How does a binder grip a surface that mixes charged side chains with exposed aromatic rings? That is the problem posed by this site on a CBM-cenC domain-containing protein from Nonomuraea, where glutamates and arginines lie among tryptophan, tyrosine and methionine on strands and loops. All structures and outcomes here come from prediction, and real binding may differ.

The target, possibly one domain of the protein: MSYLRNPSFEAPDIAPWTRMNQAAAVQYKIWGTSDARSGGAVLVMSTSQMEGSVCQDFTATGPPPSISCFAWVRSASQSPVKGALAIWDLGANRSVAARFTATPEWRLVTCTMDTAGSGPRQIRIEFYLRTTNHELWIDSVNAF

The starting nanobody: EVQLVESGGGLVQAGGSLRLSCVASGITLSRFSTAWYRQPPGNERDWVATIEGSETEYADSVKGRFTVSRDNAKNTLYLQMNSLEPEDTATYYCWDRAYDIWGQGTLVTVSS

Computed backbone of the complex, before any changes:
């Protein structure tokens, strides 16, 4: 079961996904297209400064010793987009990131973080960009 | 309470050096992505450098002149700035990704 809400971006807005780093001026939209990896829509994002991002927080419960996340990404155009899919354990002050270079072909990005503790964990899933002023498409995000 | 406090700014002549510090409290910097930004007078805040784990990245305008580092024992992020130019004049801010928080800034003025 995925922890994420609005994971395929089929809702009319990006909620509960939010953006971070106000200096980066992240632009985003839900874009209807037949080129979506699944469903009929994708998240499109770009940033004007390095490290602009969108994220979703959730509480992970239960016994699995890890959190795994995967998502499909592509660039909107032939201009590649560098970024990362990150998992944060906010209570434990830990993170891992899977870096990617997105091209016009959909590619799967995966990231796994071991969570050594027991009990509820405050988790953040974040996409952040290392290419400015080019659009990334994101679809079919899962975290478990 | 989570807080970042920058220091080390001042007036320096072109060609000079400064080292900025960003001391964190309420968080541990050793495991986070942290970065320096700068805001020139009358302009928007621009990214300068990032440190994430052992990896660093720099804006092209500062590559080879600036070095970001972290002292985990002191919970402090540093920016060593060498070969300063008048265009480096700005208020310098540190930022932490996990908490999306900013320091108050420290002013660097580079005179001709």
């Amino acid at each position: 079961m995925s922890y994420l809400r609005n994971p395929s971006f089929e809702a009319p807005d990006i909620a509960p996904w939010t953006r971070m780093n106000q200096a980066a001026a992240v632009q985003y939209k839900i874009w209807g297209t037949s080129d979506a990896r699944s469903g009929g829509a994708v998240l499109v994002m770009s940033t004007s400064q390095m490290e602009g991002s969108v994220c979703q927080d959730f509480t992970a419960t239960g016994p699995p010793p890890s959190i795994s996340c995967f998502a499909w990404v592509r660039s909107a155009s032939q201009s590649p987009v560098k970024g990362a899919l990150a998992i944060w354990d906010l209570g434990a002050n830990r993170s891992v990131a899977a870096r990617f270079t997105a091209t016009p072909e959909w590619r799967l990005v995966t990231c796994t973080m071991d969570t050594a503790g027991s009990g509820p964990r405050q988790i953040r899933i974040e996409f952040y960009l290392r290419t400015t002023n080019h659009e990334l498409w994101i679809d079919s995000v899962n975290a478990f | 309470e989570v807080q970042l406090v920058e220091s080390g700014g001042g007036l320096v002549q072109a060609g000079g050096s400064l080292r900025l510090s960003c001391v964190a409290s309420g968080i541990t910097l050793s495991r986070f992505s942290t970065a320096w930004y700068r805001q020139p007078p009358g302009n928007e805040r621009d990214w300068v450098a990032t440190i994430e784990g052992s990896e660093t990245e720099y804006a092209d305008s500062v590559k080879g002149r600036f070095t970001v580092s972290r002292d985990n024992a002191k919970n402090t992020l540093y920016l060593q700035m060498n070969s300063l130019e008048p265009e480096d004049t700005a208020t310098y801010y540190c930022w932490d990704r996990a908490y999306d928080i900013w320091g108050q800034g420290t002013l660097v003025t580079v005179s001709s």

Numbering runs sequentially along each chain, not by an antibody scheme. Every swap is in the binder, and each variant is compared with the incumbent, the best design so far.

Q: In CDR1, isoleucine 27 has no steady target contact, while phenylalanine 32 rests against the target's Trp88 and Asn93. What follows from swapping isoleucine 27 to aspartate and phenylalanine 32 to asparagine?

A: The pair is predicted to strengthen binding and becomes the incumbent. Asn32 touches only Trp88, and Asp27 finds no steady partner. The contacts do not explain the gain, and neither swap can be credited alone.

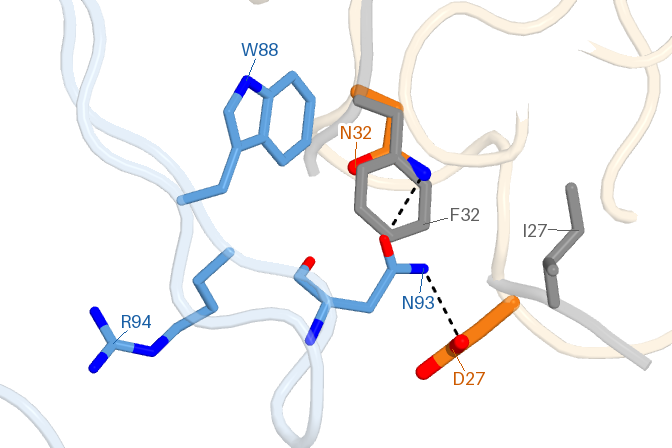
Phenylalanine 32 to asparagine and isoleucine 27 to aspartate near target Trp88, Asn93 and Arg94, with old side chains gray, new ones orange and target residues blue. Here and below, any dashes link polar atoms that lie close in one sampled model; the description keeps to bonds found in a majority of the models.

Q: Arginine 97 in CDR3 forms salt bridges with the target's Glu51 and Glu126, hydrogen-bonds to the Glu51 backbone and lies against Trp88 and Tyr128, though close to the like-charged Arg130. What about arginine 97 to valine, with aspartate 27 to glutamate?

A: The variant is expected to hurt badly, and the model cannot place it reliably. The likely cause is that valine lacks both the reach and the charge to engage the glutamates, although the second swap clouds the verdict.

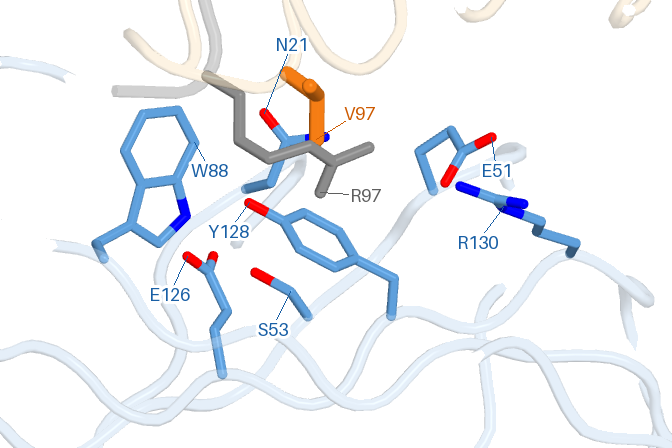
Arginine 97 to valine among target Glu51, Trp88, Glu126, Tyr128 and Arg130.

Q: Aspartate 100 in CDR3 touches the target's Met20 and hydrogen-bonds to the backbone of Asn21. Suppose we swap aspartate 100 to lysine, again with aspartate 27 to glutamate?

A: Binding is predicted to weaken sharply, with no dependable pose. Lysine's side chain cannot accept a backbone hydrogen bond, which may matter, but the two swaps cannot be separated.

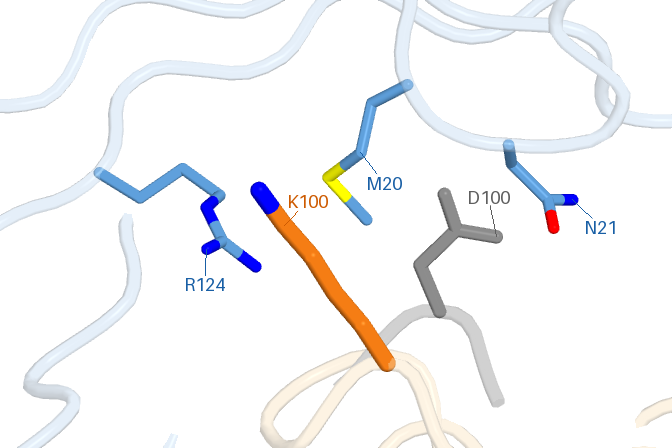
Aspartate 100 to lysine near target Met20, Asn21 and Arg124.

Q: Asparagine 32 and CDR3's alanine 98 both touch the target's Trp88, and the backbone at 98 hydrogen-bonds to target Arg124. How do asparagine 32 to phenylalanine and alanine 98 to proline fare?

A: They come out about level in the prediction, so the incumbent stays. Pro98 keeps alanine's contacts, and Phe32 covers target Trp88, Ser95 and Ala97. Binder Thr28 gains a backbone hydrogen bond to target Asn93, while binder Arg45 loses one to Gln49. Gains and losses may simply cancel.

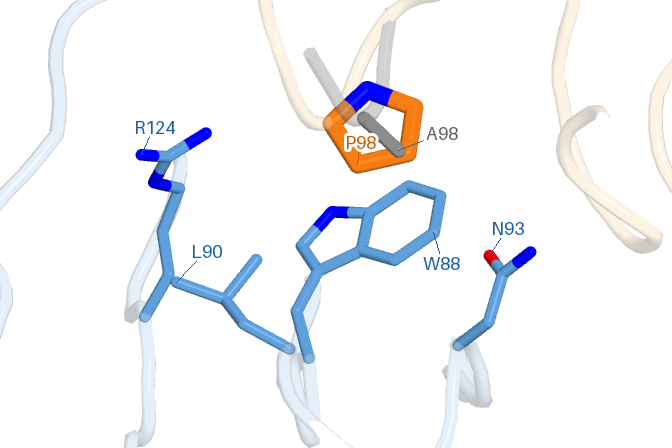
Alanine 98 to proline beside target Trp88, Leu90, Asn93 and Arg124.

Q: Glutamate 55 in CDR2 pairs with the target's Arg99, and tryptophan 95 in CDR3 lies against target Asn21 and Glu51. What happens with glutamate 55 to aspartate and tryptophan 95 to histidine?

A: This variant falls far behind in the prediction and has no trustworthy placement. Histidine may leave unfilled the space that the larger ring occupied, or the shorter acid may be responsible.

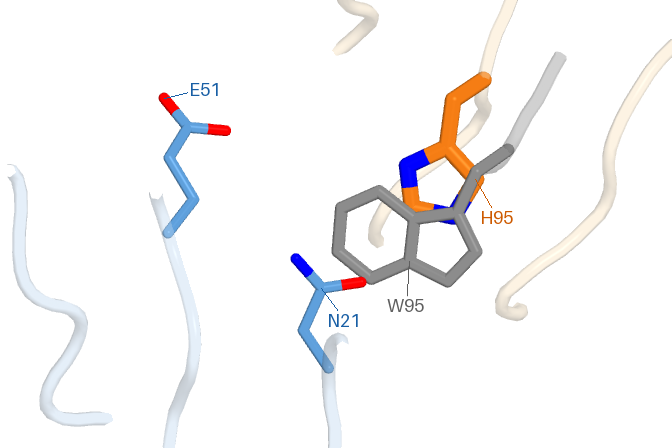
Tryptophan 95 to histidine next to target Asn21 and Glu51.

Q: What about aspartate 100 to phenylalanine alone, putting a ring where the acid meets target Met20 and the Asn21 backbone?

A: It is expected to reduce affinity greatly, and the pose becomes uncertain. A ring might suit methionine, but it is bulky and cannot replace the hydrogen bond.

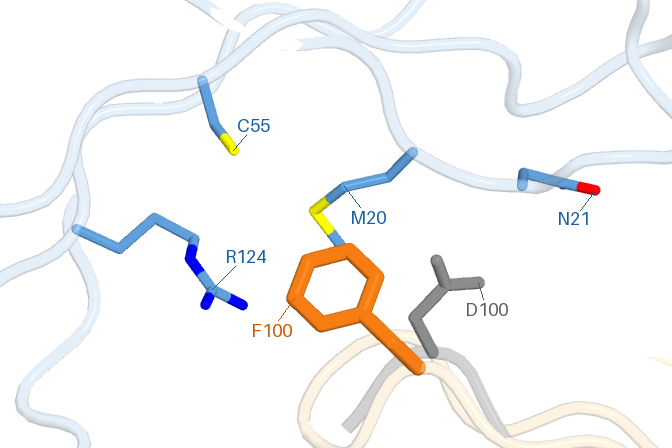
Aspartate 100 to phenylalanine, laid onto the earlier design's pose, near target Met20, Asn21, Cys55 and Arg124.

Q: Arginine 97 bridges the target's Glu51 and Glu126. What does arginine 97 to asparagine do by itself?

A: It is predicted to weaken binding severely, leaving no reliable pose. Since this swap stands alone, the loss belongs to position 97. Polarity is apparently insufficient without arginine's length and positive charge.

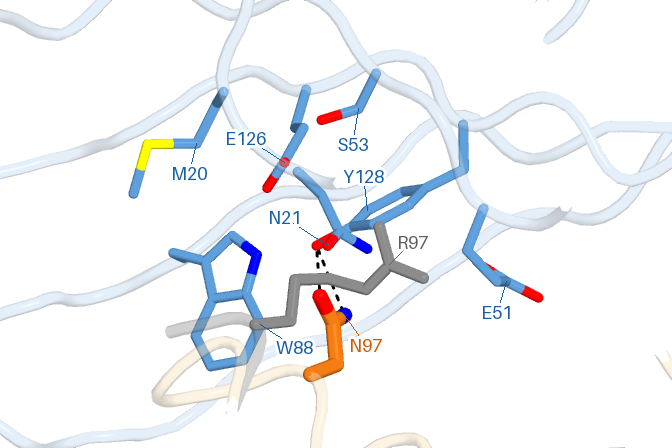
Arginine 97 to asparagine among target Glu51, Trp88, Glu126 and Tyr128.

Q: Aspartate 100 to glutamate keeps the charge and lengthens the side chain that meets target Met20 and Asn21. Where does that land?

A: Far behind in the prediction, again without a convincing pose. Charge alone does not suffice, which suggests that the carboxylate must sit at just the right distance from the target's backbone.

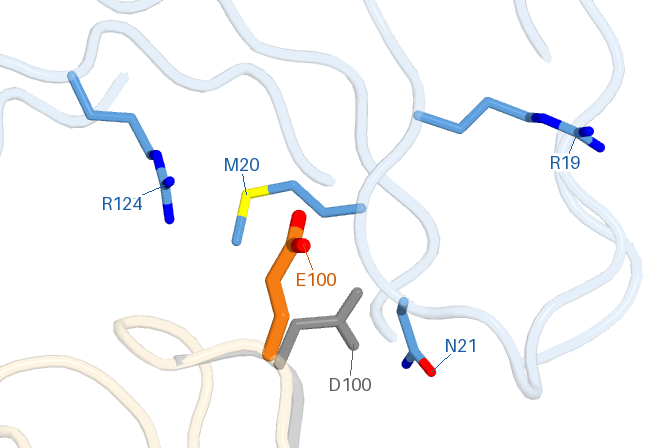
Aspartate 100 to glutamate near target Arg19, Met20, Asn21 and Arg124.

Q: In CDR2, glutamate 55 pairs with target Arg99, and glutamate 57 only grazes target Arg130. What comes of glutamate 55 to aspartate with glutamate 57 to tryptophan?

A: The pair is expected to enhance affinity and takes over as incumbent. Asp55 keeps the salt bridge, and Trp57 lies against both arginines, plausibly because its electron-rich ring suits their flat, positive ends. Since Asp55 is tolerated here, His95 becomes the likelier cause of the earlier loss.

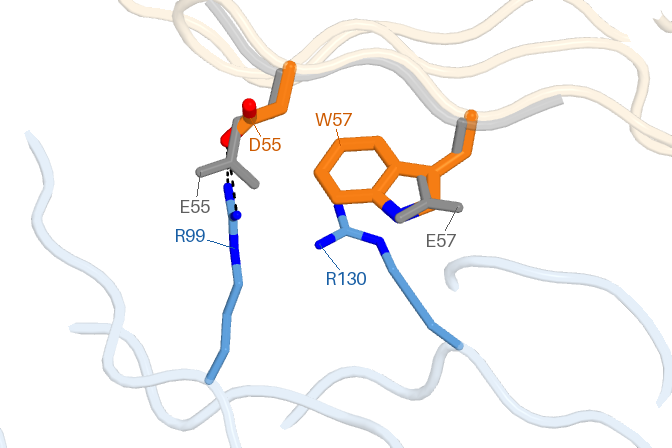
Glutamate 57 to tryptophan and glutamate 55 to aspartate beside target Arg99 and Arg130.

Q: Alanine 98 touches target Trp88, with its backbone bonded to Arg124. What is the effect of alanine 98 to methionine?

A: It is predicted to strengthen binding and is carried forward. Met98 keeps those contacts and reaches target Leu90 and Asn93, so its flexible, nonpolar chain probably covers surface that alanine left open. Elsewhere, binder Asn32 engages target Ser95 and binder Glu52 settles against Tyr128, while binder Asp27 loses a hydrogen bond to Asn93.

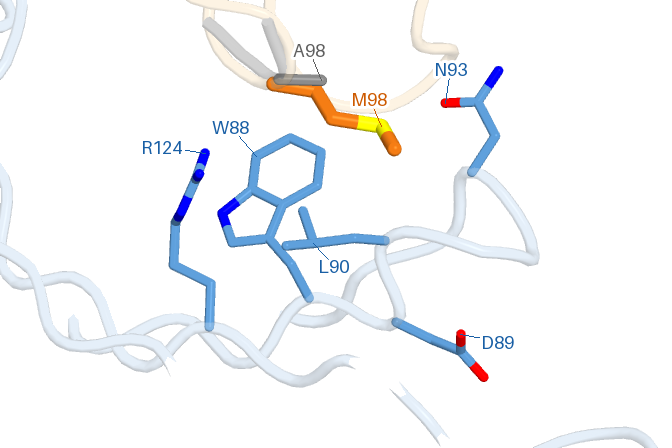
Alanine 98 to methionine near target Trp88, Leu90, Asn93 and Arg124.

Q: Tryptophan 57 lies against the target's Arg99 and Arg130. What if we swap tryptophan 57 to glutamate, offering them an opposite charge?

A: The swap is expected to hurt, so tryptophan stays. Glu57 merely brushes Arg130, and the binder's Asn32 and Glu52 lose their packing against target Ser95 and Tyr128. This isolates the ring's contribution: broad contact seems worth more here than a charge that forms no salt bridge.

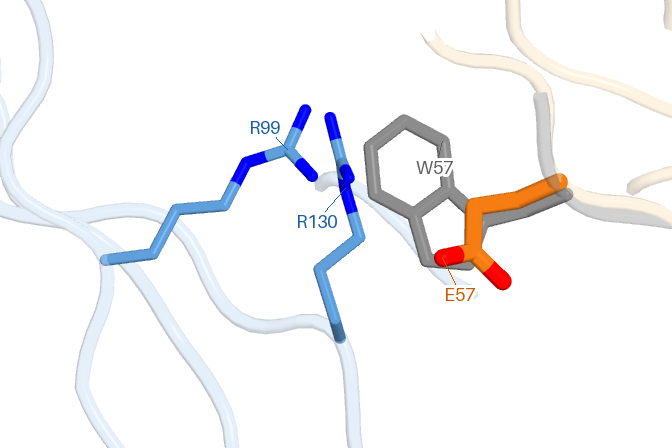
Tryptophan 57 to glutamate beside target Arg99 and Arg130.

Q: In CDR1, serine 33 skims target Arg130, and threonine 34 has no steady contact. How do serine 33 to asparagine and threonine 34 to asparagine compare?

A: They come out ahead in the prediction, giving a new incumbent. Asn33 meets target Trp88, Asn34 has no steady partner, and binder Asn32 lets go of Ser95. The contact with Trp88 may help, but neither swap is tested alone.

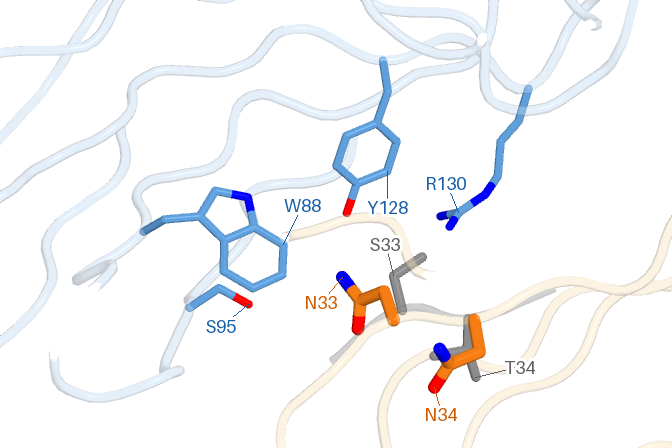
Serine 33 to asparagine and threonine 34 to asparagine near target Trp88, Ser95, Tyr128 and Arg130.

Q: Asparagine 32 now has no steady contact, while aspartate 100 still meets target Met20 and Asn21. What about asparagine 32 to arginine with aspartate 100 to lysine?

A: Affinity is expected to drop steeply, and no pose can be trusted. Losing Asp100 is the likely reason, given the other swaps there, though Arg32 may contribute.

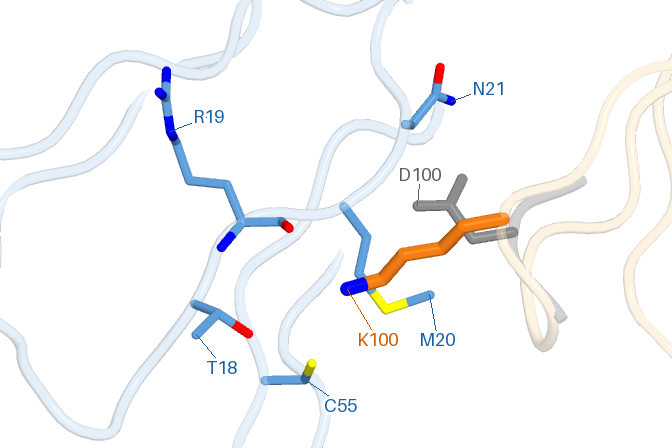
Aspartate 100 to lysine, laid onto the earlier design's pose, near target Arg19, Met20 and Asn21.

Q: How does aspartate 100 to isoleucine fare, placing a branched, nonpolar group at the contact with target Met20 and Asn21?

A: It is predicted to weaken binding greatly. Ile100 still touches Met20, but the hydrogen bond to Asn21 is gone. Binder Arg45 trades its contact with target Ala23 for a backbone hydrogen bond to Gln49, and binder Trp95 leaves Glu51. Packing alone apparently cannot replace aspartate's polar contact.

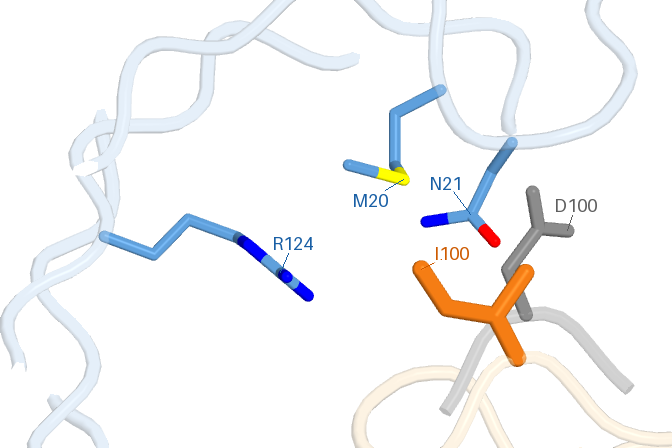
Aspartate 100 to isoleucine near target Met20, Asn21 and Arg124.

Q: Arginine 31 in CDR1 makes only glancing contact with target Asn93. What does arginine 31 to serine do?

A: Predicted binding is essentially unchanged, and the incumbent stands. Ser31 makes a backbone hydrogen bond to Asn93 and touches target Arg94, but these contacts seem to add little.

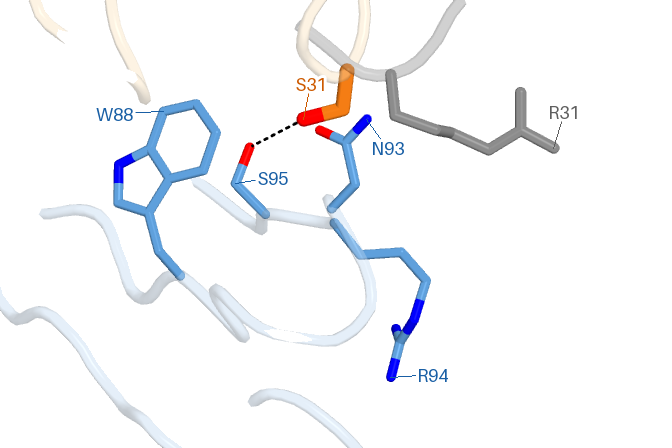
Arginine 31 to serine near target Trp88, Asn93, Arg94 and Ser95.

The best design overall carries Asp27, Asn32, Asn33, Asn34, Asp55, Trp57 and Met98. It comes out far ahead of the start in the prediction, with a confidently modelled interface.

Its sequence: EVQLVESGGGLVQAGGSLRLSCVASGDTLSRNNNAWYRQPPGNERDWVATIEGSDTWYADSVKGRFTVSRDNAKNTLYLQMNSLEPEDTATYYCWDRMYDIWGQGTLVTVSS

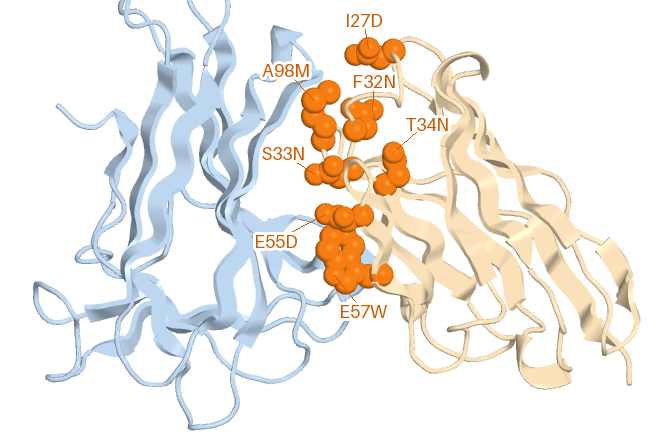
The final complex, with the target pale blue, the binder pale orange and side chains that differ from the start as orange spheres.

So what does this target want? In CDR3, the predictions favor a long, positive arginine at 97 between the target's Glu51 and Glu126, and a short aspartate at 100 against the Asn21 backbone. They also favor methionine at 98 over target Trp88 and Leu90, and probably a large ring at 95.

In CDR2, they favor tryptophan at 57 against the target's Arg99 and Arg130, beside salt bridges from an acid at 55 and the untested Glu52. CDR1 is more tolerant, with Asn33 meeting target Trp88. The binder's Tyr37, Arg45, Asp46, Trp47, Thr50 and Trp102 complete the modelled interface but are never varied.

The predictions argue against a short, neutral residue at 97, against glutamate at 57, and against every replacement tried for Asp100, even one that keeps its charge.